Nanobody design against rat acyl-CoA-binding protein

The target is acyl-CoA-binding protein from Rattus norvegicus, a small helical carrier of fatty acyl-CoA esters. The site spans helices and neighboring loops, with hydrophobic patches set among charged side chains.

Target sequence: SQADFDKAAEEVKRLKTQPTDEEMLFIYSHFKQATVGDVNTDRPGLLDLKGKAKWDSWNKLKGTSKENAMKTYVEKVEELKKKYGI

Starting nanobody: EVQLLESGGGEVQPGGSLRLSCAASGFSLSGNDISWYRQAPGKQREWVSTINYDDKLEYAESVKGRFTISRDNAKNTLYLQMSSLRAEDTAVYYCAKLRFFYDDDDGPNDFYWGQGTLVTVKP

In silico complex, binder last:
Amino acid sequence: SQADFDKAAEEVKRLKTQPTDEEMLFIYSHFKQATVGDVNTDRPGLLDLKGKAKWDSWNKLKGTSKENAMKTYVEKVEELKKKYGI
Amino acid sequence: EVQLLESGGGEVQPGGSLRLSCAASGFSLSGNDISWYRQAPGKQREWVSTINYDDKLEYAESVKGRFTISRDNAKNTLYLQMSSLRAEDTAVYYCAKLRFFYDDDDGPNDFYWGQGTLVTVKP
């Protein structure tokens, strides 16, 4: 639900240990897919390492419904809470 | 805290080879992107190569075909195998780790940098 999604977004900021880049990009991409939908910007240039990584992870979710992205986001945040503590 | 320690630099003849190492502590290379940068005297620091968390390899055009990035997750160490070295490769080489945030809130573009290791390709 939207309420579950909003709660998860607040809780992920309180993890006691920073997740790996893979986990962070998973969270970022599903957040974007859930809130915006399919990628709607151009891929950043090669020298923009952060932007390129974020765009690539979001682009992989193209076609995923906002509802499914939201569900997956909530599930992943719960997983990270158990793994890293809150 | 994240720490990066480069080693393996030295003097080499043109056409020679060197292998650089970067020992990481405070985080695991497994699941994380990590990069090499270099800075030649009087020039700005430039990107050389990145190994992504999923082992996708990326190279600057100037080093493609001559440099190979790799890592050993068991030793938590990043490598740069350099071959066919040229005078223009003379630089201090740095390993670097970017930070990612949870959403579009891009904080400062933070890098964790090592102290660097000097590579000199003799004329």

Residues are numbered sequentially along each chain, not by an antibody scheme. All structures and binding effects here are computed and would need confirming by experiment.

At the start, the binder's CDR1 loop meets target T20, D21 and E22, CDR2 reaches target L25 and K52, and framework W47 lies against target L46, L47 and L49. CDR3 spreads from target V12 across to K50 and K54. Each trial mutates the best design so far, called the reference, and is compared with it. All mutations are in the binder.

Trial 1. When F101S/N109D is introduced into CDR3 of the starting design, predicted binding holds steady. F101 only grazes target M24, Y28 and K50, and serine is similarly peripheral, while D109 loses a faint contact with target K50. Neither original side chain seems to contribute much here. The reference stays.

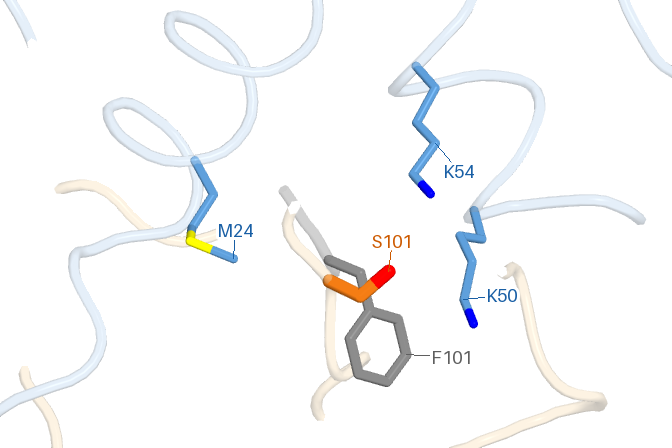
F101S beside target M24, K50 and K54, with the old side chain gray, the new one orange and target residues blue. These views use one predicted model apiece and draw its polar contacts as dashes; only those that persist from model to model count as bonds in the text.

Trial 2. The L98I/R99E/D104Q variant is predicted to bind less tightly than the reference and is dropped. I98 keeps target L49 but loses K50, and E99 trades a backbone hydrogen bond with target K50 for a bond to Q18. Neutral Q104 cannot keep the salt bridge to target K32. A looser hold on these lysines may be the cost, though no mutation is isolated.

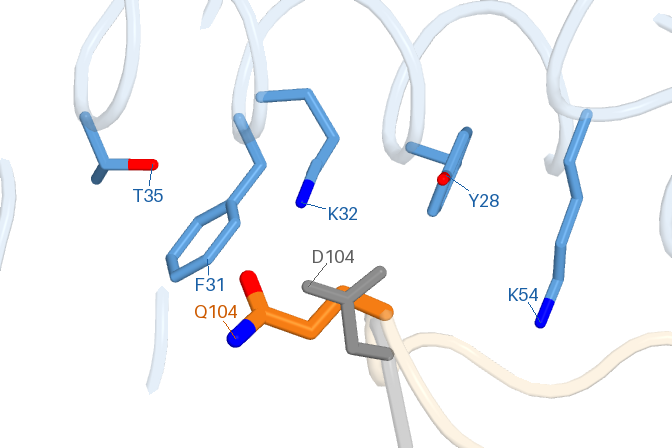
D104Q with target Y28, F31, K32, T35 and K54.

Trial 3. A CDR3 mutation, F100L, weakens predicted binding. The phenylalanine ring lies between target D21 and L25 on one helix and K50, A53 and K54 on another. Leucine picks up target Q18 and M24 but gives up A53 and K54, and the framework loses packing on target L47 and L49. The smaller side chain may span the helices less well, and F100 stays.

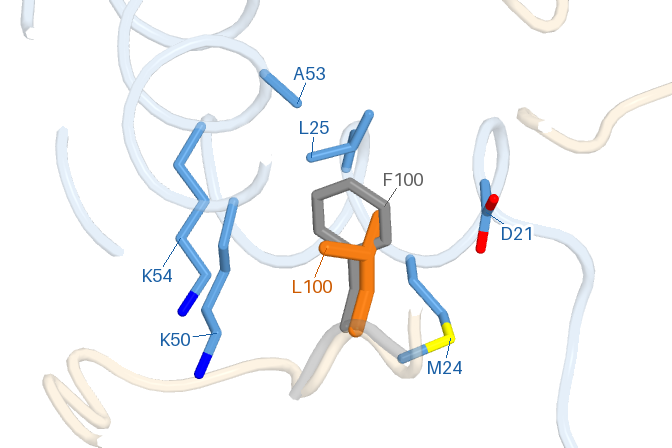
F100L among target D21, M24, L25, K50, A53 and K54.

Trial 4. What Y102A does in the model is reduce binding, so it is discarded. This CDR3 tyrosine covers target V12, K13, P19 and M24 and hydrogen-bonds to the V12 backbone. Alanine only skims the area, which suggests that this largely hydrophobic patch needs more than a methyl group.

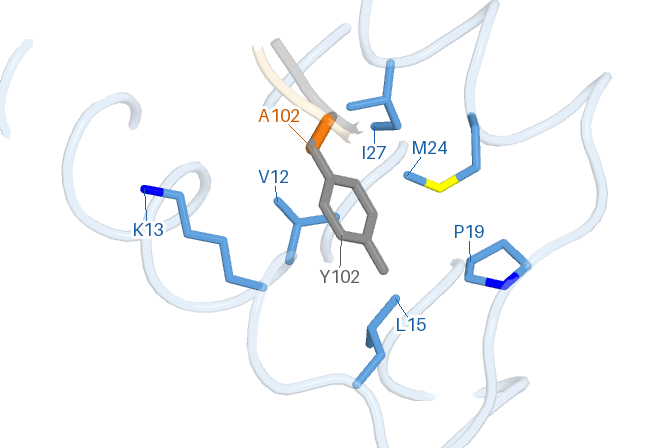
Y102A with target V12, K13, P19, M24 and I27.

Trial 5. When D33I/Y102F is introduced, predicted binding improves. In CDR1, D33 sits close to the like charge of target D21; isoleucine removes that pairing, keeps the backbone hydrogen bond and adds packing. F102 loses the tyrosine's hydrogen bond but covers the same patch and extends to target I27. Relief of repulsion and better nonpolar contact are both plausible, and the trial does not separate them. The pair is carried forward as the new reference.

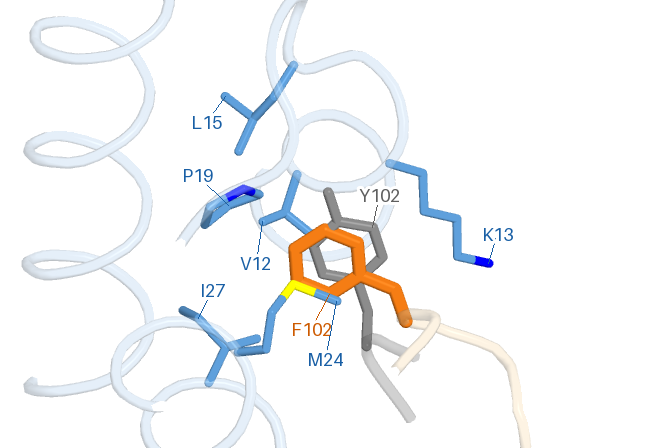
Y102F with target V12, K13, P19, M24 and I27.

Trial 6. Taken alone, Y53L is expected to bind about as tightly as the reference. The CDR2 tyrosine rests on target E22 and L25, whereas leucine reaches only E22. The ring's extra reach appears dispensable, but with nothing gained, Y53 stays.

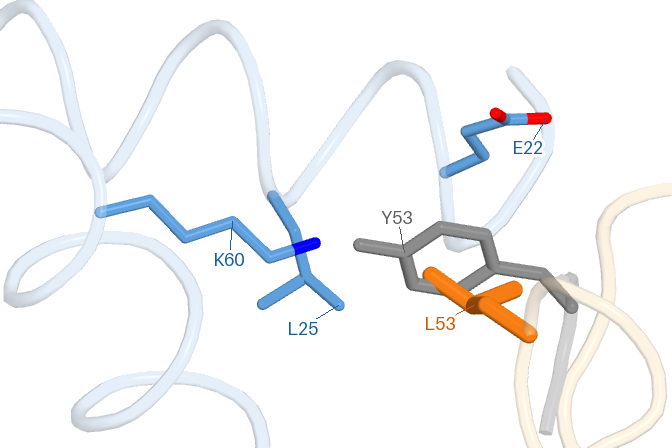
Y53L near target E22, L25 and K60.

Trial 7. A pair of CDR3 charge changes, K97Y/D105R, leaves predicted binding about as it is. Y97 gives up the salt bridge to target D21, while R105 keeps the backbone hydrogen bond to target K54 despite the reversed charge. Either the bridge matters little or new packing elsewhere offsets its loss. Neither mutation is kept.

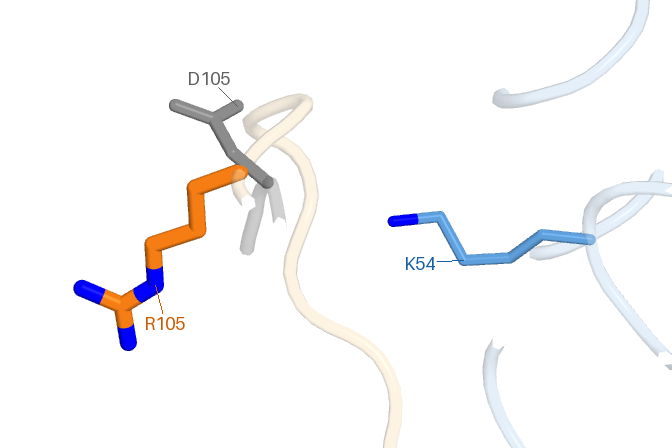
D105R beside target K54.

Trial 8. What F102I does is leave computed binding much as it was. Isoleucine holds target V12 and M24 but loses K13, P19 and I27, while binder D105 gains a salt bridge to target K50. Set against the alanine result, this suggests that position 102 needs hydrophobic bulk more than a ring. The reference keeps F102.

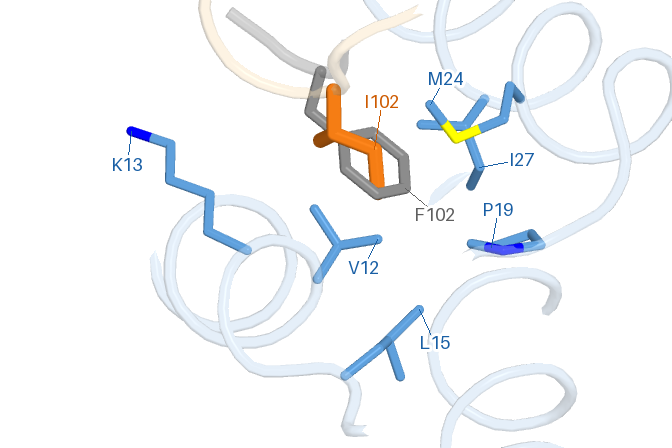
F102I with target V12, K13, P19, M24 and I27.

Trial 9. When F101S/G107N/P108V is introduced into CDR3, predicted binding improves slightly. Position 101 still only brushes target M24. The backbone hydrogen bonds from positions 107 and 108 to target K50 disappear in this model, and one forms from binder R99. The loop may settle differently, but the contacts do not explain the gain. All three mutations enter the reference.

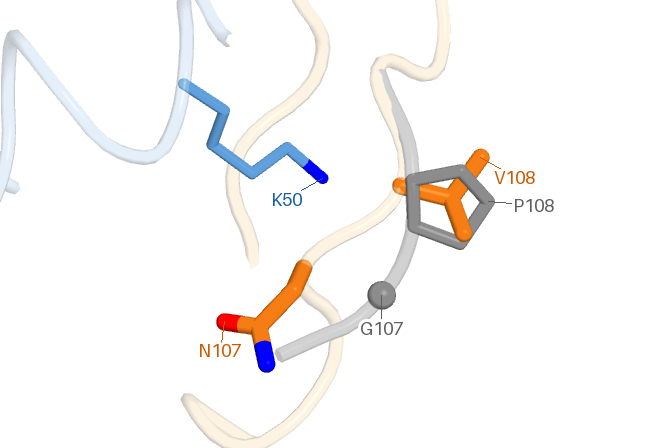
P108V and G107N near target K50.

Trial 10. Taken alone, D54E is predicted to bind slightly more tightly than the reference. The CDR2 aspartate has no lasting contact with the target, whereas glutamate forms a salt bridge with target K60. The extra methylene probably brings the same charge within reach. E54 is carried forward.

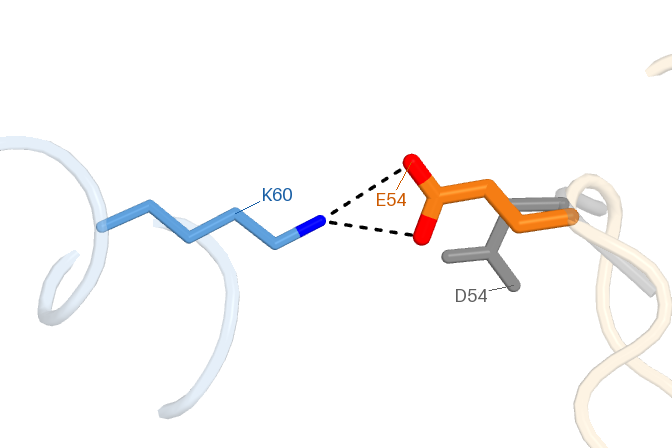
D54E beside target K60.

Trial 11. A double aromatic-to-aliphatic swap, F100L/F102I, leaves predicted binding about the same. L100 loses target Q18, A53 and K54, and I102 retreats to target V12 and M24. F100L alone is unfavorable in the starting design, so its effect seems to depend on the surrounding sequence, for reasons the contacts do not show. The reference stands.

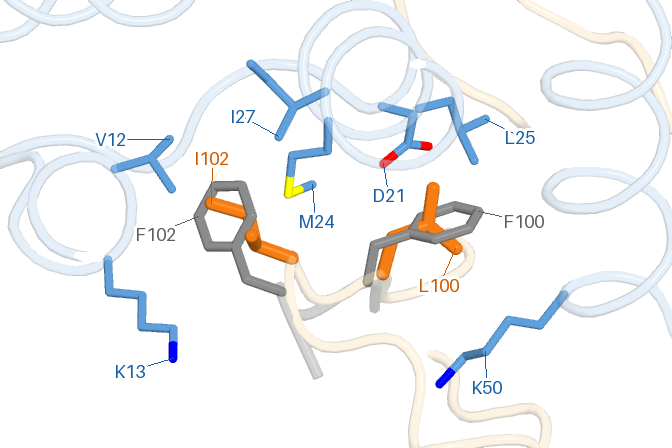
F100L and F102I with target V12, D21, M24, L25 and K50.

Trial 12. What S101W/D106E/D110Q does is reduce predicted binding, and it is set aside. W101 and Q110 remain marginal contacts of target M24 and K50, respectively. D106 has a salt bridge to target K50 and a backbone hydrogen bond to K54; E106 instead pairs its charge with K54. Binder L98 also loses packing on target K50. That shift could be the cost, but so could accommodating tryptophan in the loop.

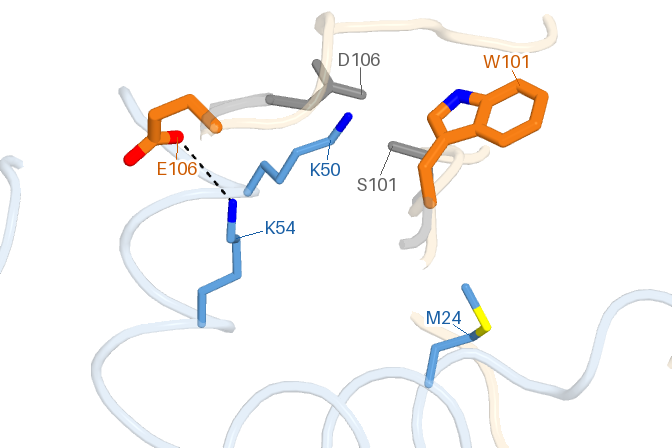
D106E and S101W with target M24, K50 and K54.

Trial 13. When R99V/D106S/N109D is introduced, modelled binding holds steady. V99 keeps the backbone hydrogen bond to target K50, and S106 replaces the salt bridge to that lysine with a hydrogen bond. D109 still bonds to the backbone of target L49 and K50, though it loses L47 and sits near the like charge of D48. The surviving backbone bonds may explain the tolerance. The reference is unchanged.

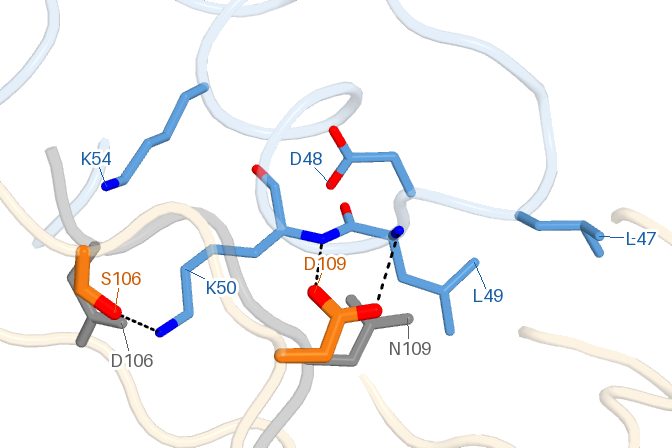
N109D and D106S with target L47, D48, L49, K50 and K54.

Trial 14. The L29F/D106T variant is expected to bind about as tightly as the reference and is not adopted. Neither residue at CDR1 position 29 engages the target. T106 loses the salt bridge to target K50 but retains the backbone bond to K54, again suggesting that the charge here is optional.

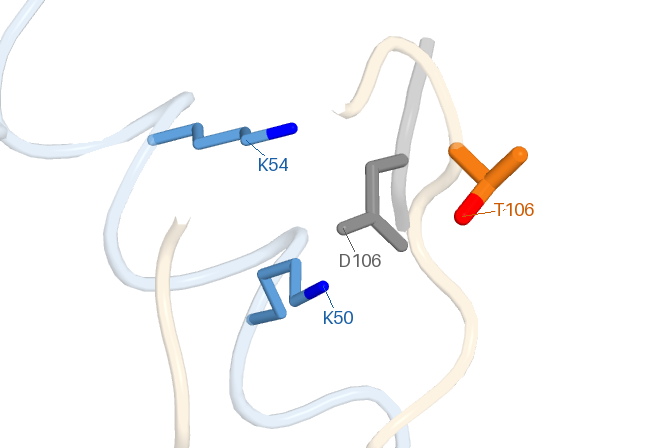
D106T beside target K50 and K54.

Trial 15. A run of adjacent CDR3 mutations, F100M/S101Y/F102I, leaves predicted binding level. M100 keeps target Q18, M24 and L25 but loses D21, K50, A53 and K54. Y101 hardly meets target M24, and I102 covers most of the phenylalanine's patch. New contacts from binder D104 to target K50 and K54 may compensate. Nothing is carried forward.

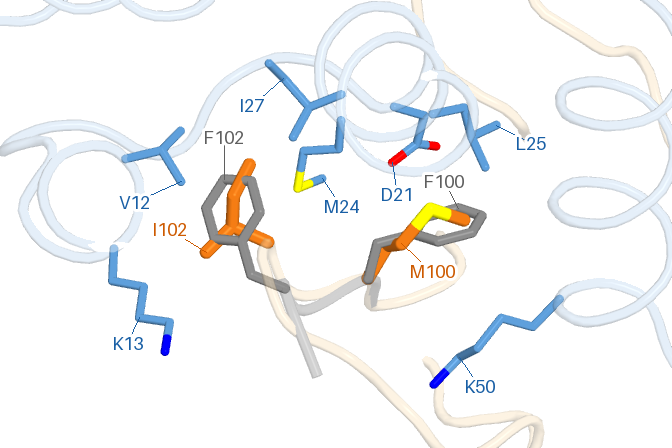
F100M and F102I with target V12, K13, M24, L25 and I27.

Trial 16. What D106S does on its own is leave predicted binding as it was. Serine hydrogen-bonds to target K50 in place of the salt bridge and keeps the backbone bond to target K54. A small polar residue appears sufficient, perhaps because water screens a surface salt bridge. The reference retains D106.

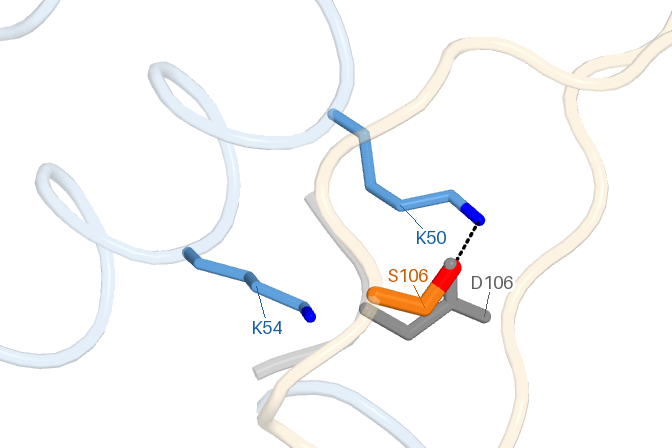
D106S beside target K50 and K54.

Trial 17. When S28T is introduced into CDR1, computed binding holds steady. Neither serine nor threonine makes a persistent target contact, so the added methyl group presumably has nothing to pack against. S28 stays.

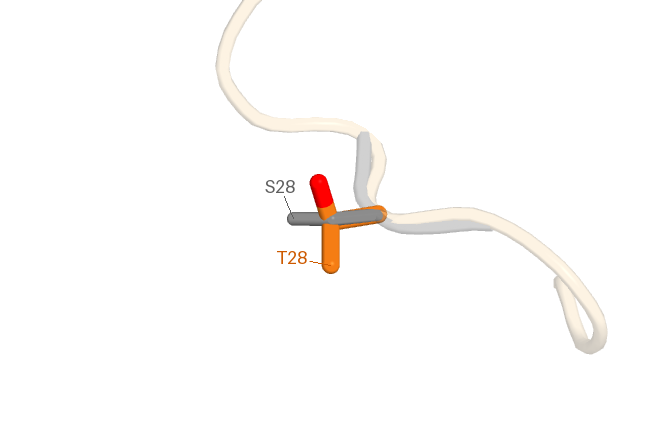
S28T, with no target residue close enough to be drawn.

Trial 18. The F100L/F102I/D106S variant is predicted to bind about as tightly as the reference, which stays in place. L100 loses target A53 and K54, I102 loses target P19 and I27, and S106 is left with a backbone bond to target K50. Both hydrophobic patches remain partly covered, and a new salt bridge from binder D104 to target K54 may help.

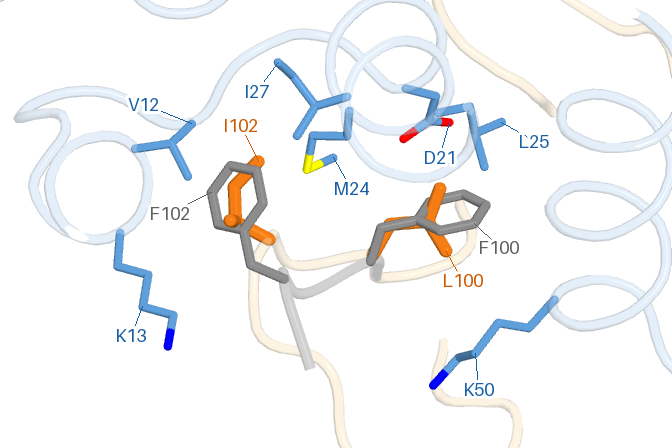
F100L and F102I with target V12, K13, D21, M24, L25 and K50.

Trial 19. A combined CDR1 and CDR3 change, N32R/F100L/D106S, greatly weakens predicted binding and is rejected. N32 lies against target T20 and D21 and hydrogen-bonds to the D21 backbone. Arginine loses T20 and bonds to the backbone of target Q18 instead, while neighboring binder G31 loses its backbone bond to target E22. L100 keeps only target D21, M24 and L25, and S106 disengages. Since F100L and D106S are tolerated in trial 18, the long arginine is the leading suspect. That trial also carries F102I, however, so N32R is not isolated.

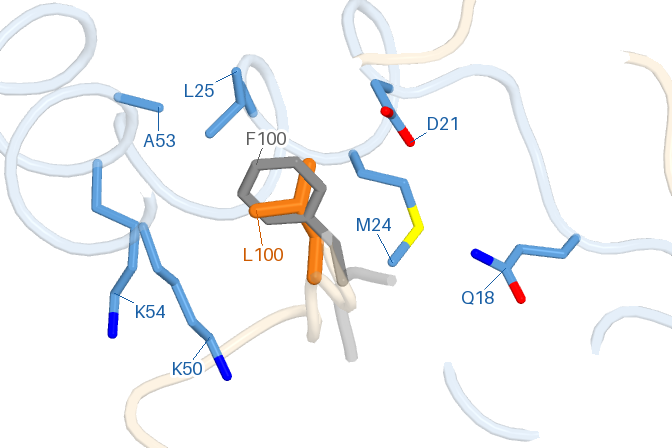
F100L with target Q18, D21, M24, L25, K50, A53 and K54.

The best design is the reference from trial 10, which carries D33I/D54E/F101S/Y102F/G107N/P108V and is predicted to bind far better than the start.

Final sequence: EVQLLESGGGEVQPGGSLRLSCAASGFSLSGNIISWYRQAPGKQREWVSTINYEDKLEYAESVKGRFTISRDNAKNTLYLQMSSLRAEDTAVYYCAKLRFSFDDDDNVNDFYWGQGTLVTVKP

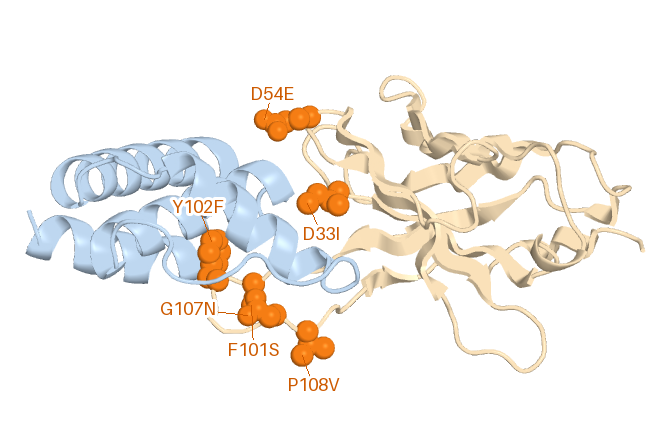
The final complex, with the target pale blue, the binder pale orange and side chains that differ from the start as orange spheres.

The predictions favor a binder with substantial hydrophobic side chains at CDR3 positions 100 and 102. Phenylalanine at 100 spans the helices bearing target L25 and A53; leucine and methionine are tolerated only in later designs that also carry I102. At 102, phenylalanine or isoleucine suits the patch around target V12 and M24. Binder W47 and L98 add packing around target L49.

Along target T20 to E22, the favored arrangement keeps binder G31 and N32 with their backbone hydrogen bonds and places an uncharged isoleucine at 33, a change tested only alongside Y102F. Glutamate at binder 54 offers a slight predicted gain, probably by reaching target K60. Around target K50 and K54, CDR3 makes much use of backbone hydrogen bonds, and aspartate, serine or threonine all serve at 106.

The predictions argue against alanine at 102 and against shrinking F100 on its own. Less certainly, because these changes come in combinations, they disfavor arginine at 32, an acid at 33 beside target D21, and the L98I/R99E/D104Q and S101W/D106E/D110Q sets, both of which loosen CDR3's contact with target K50.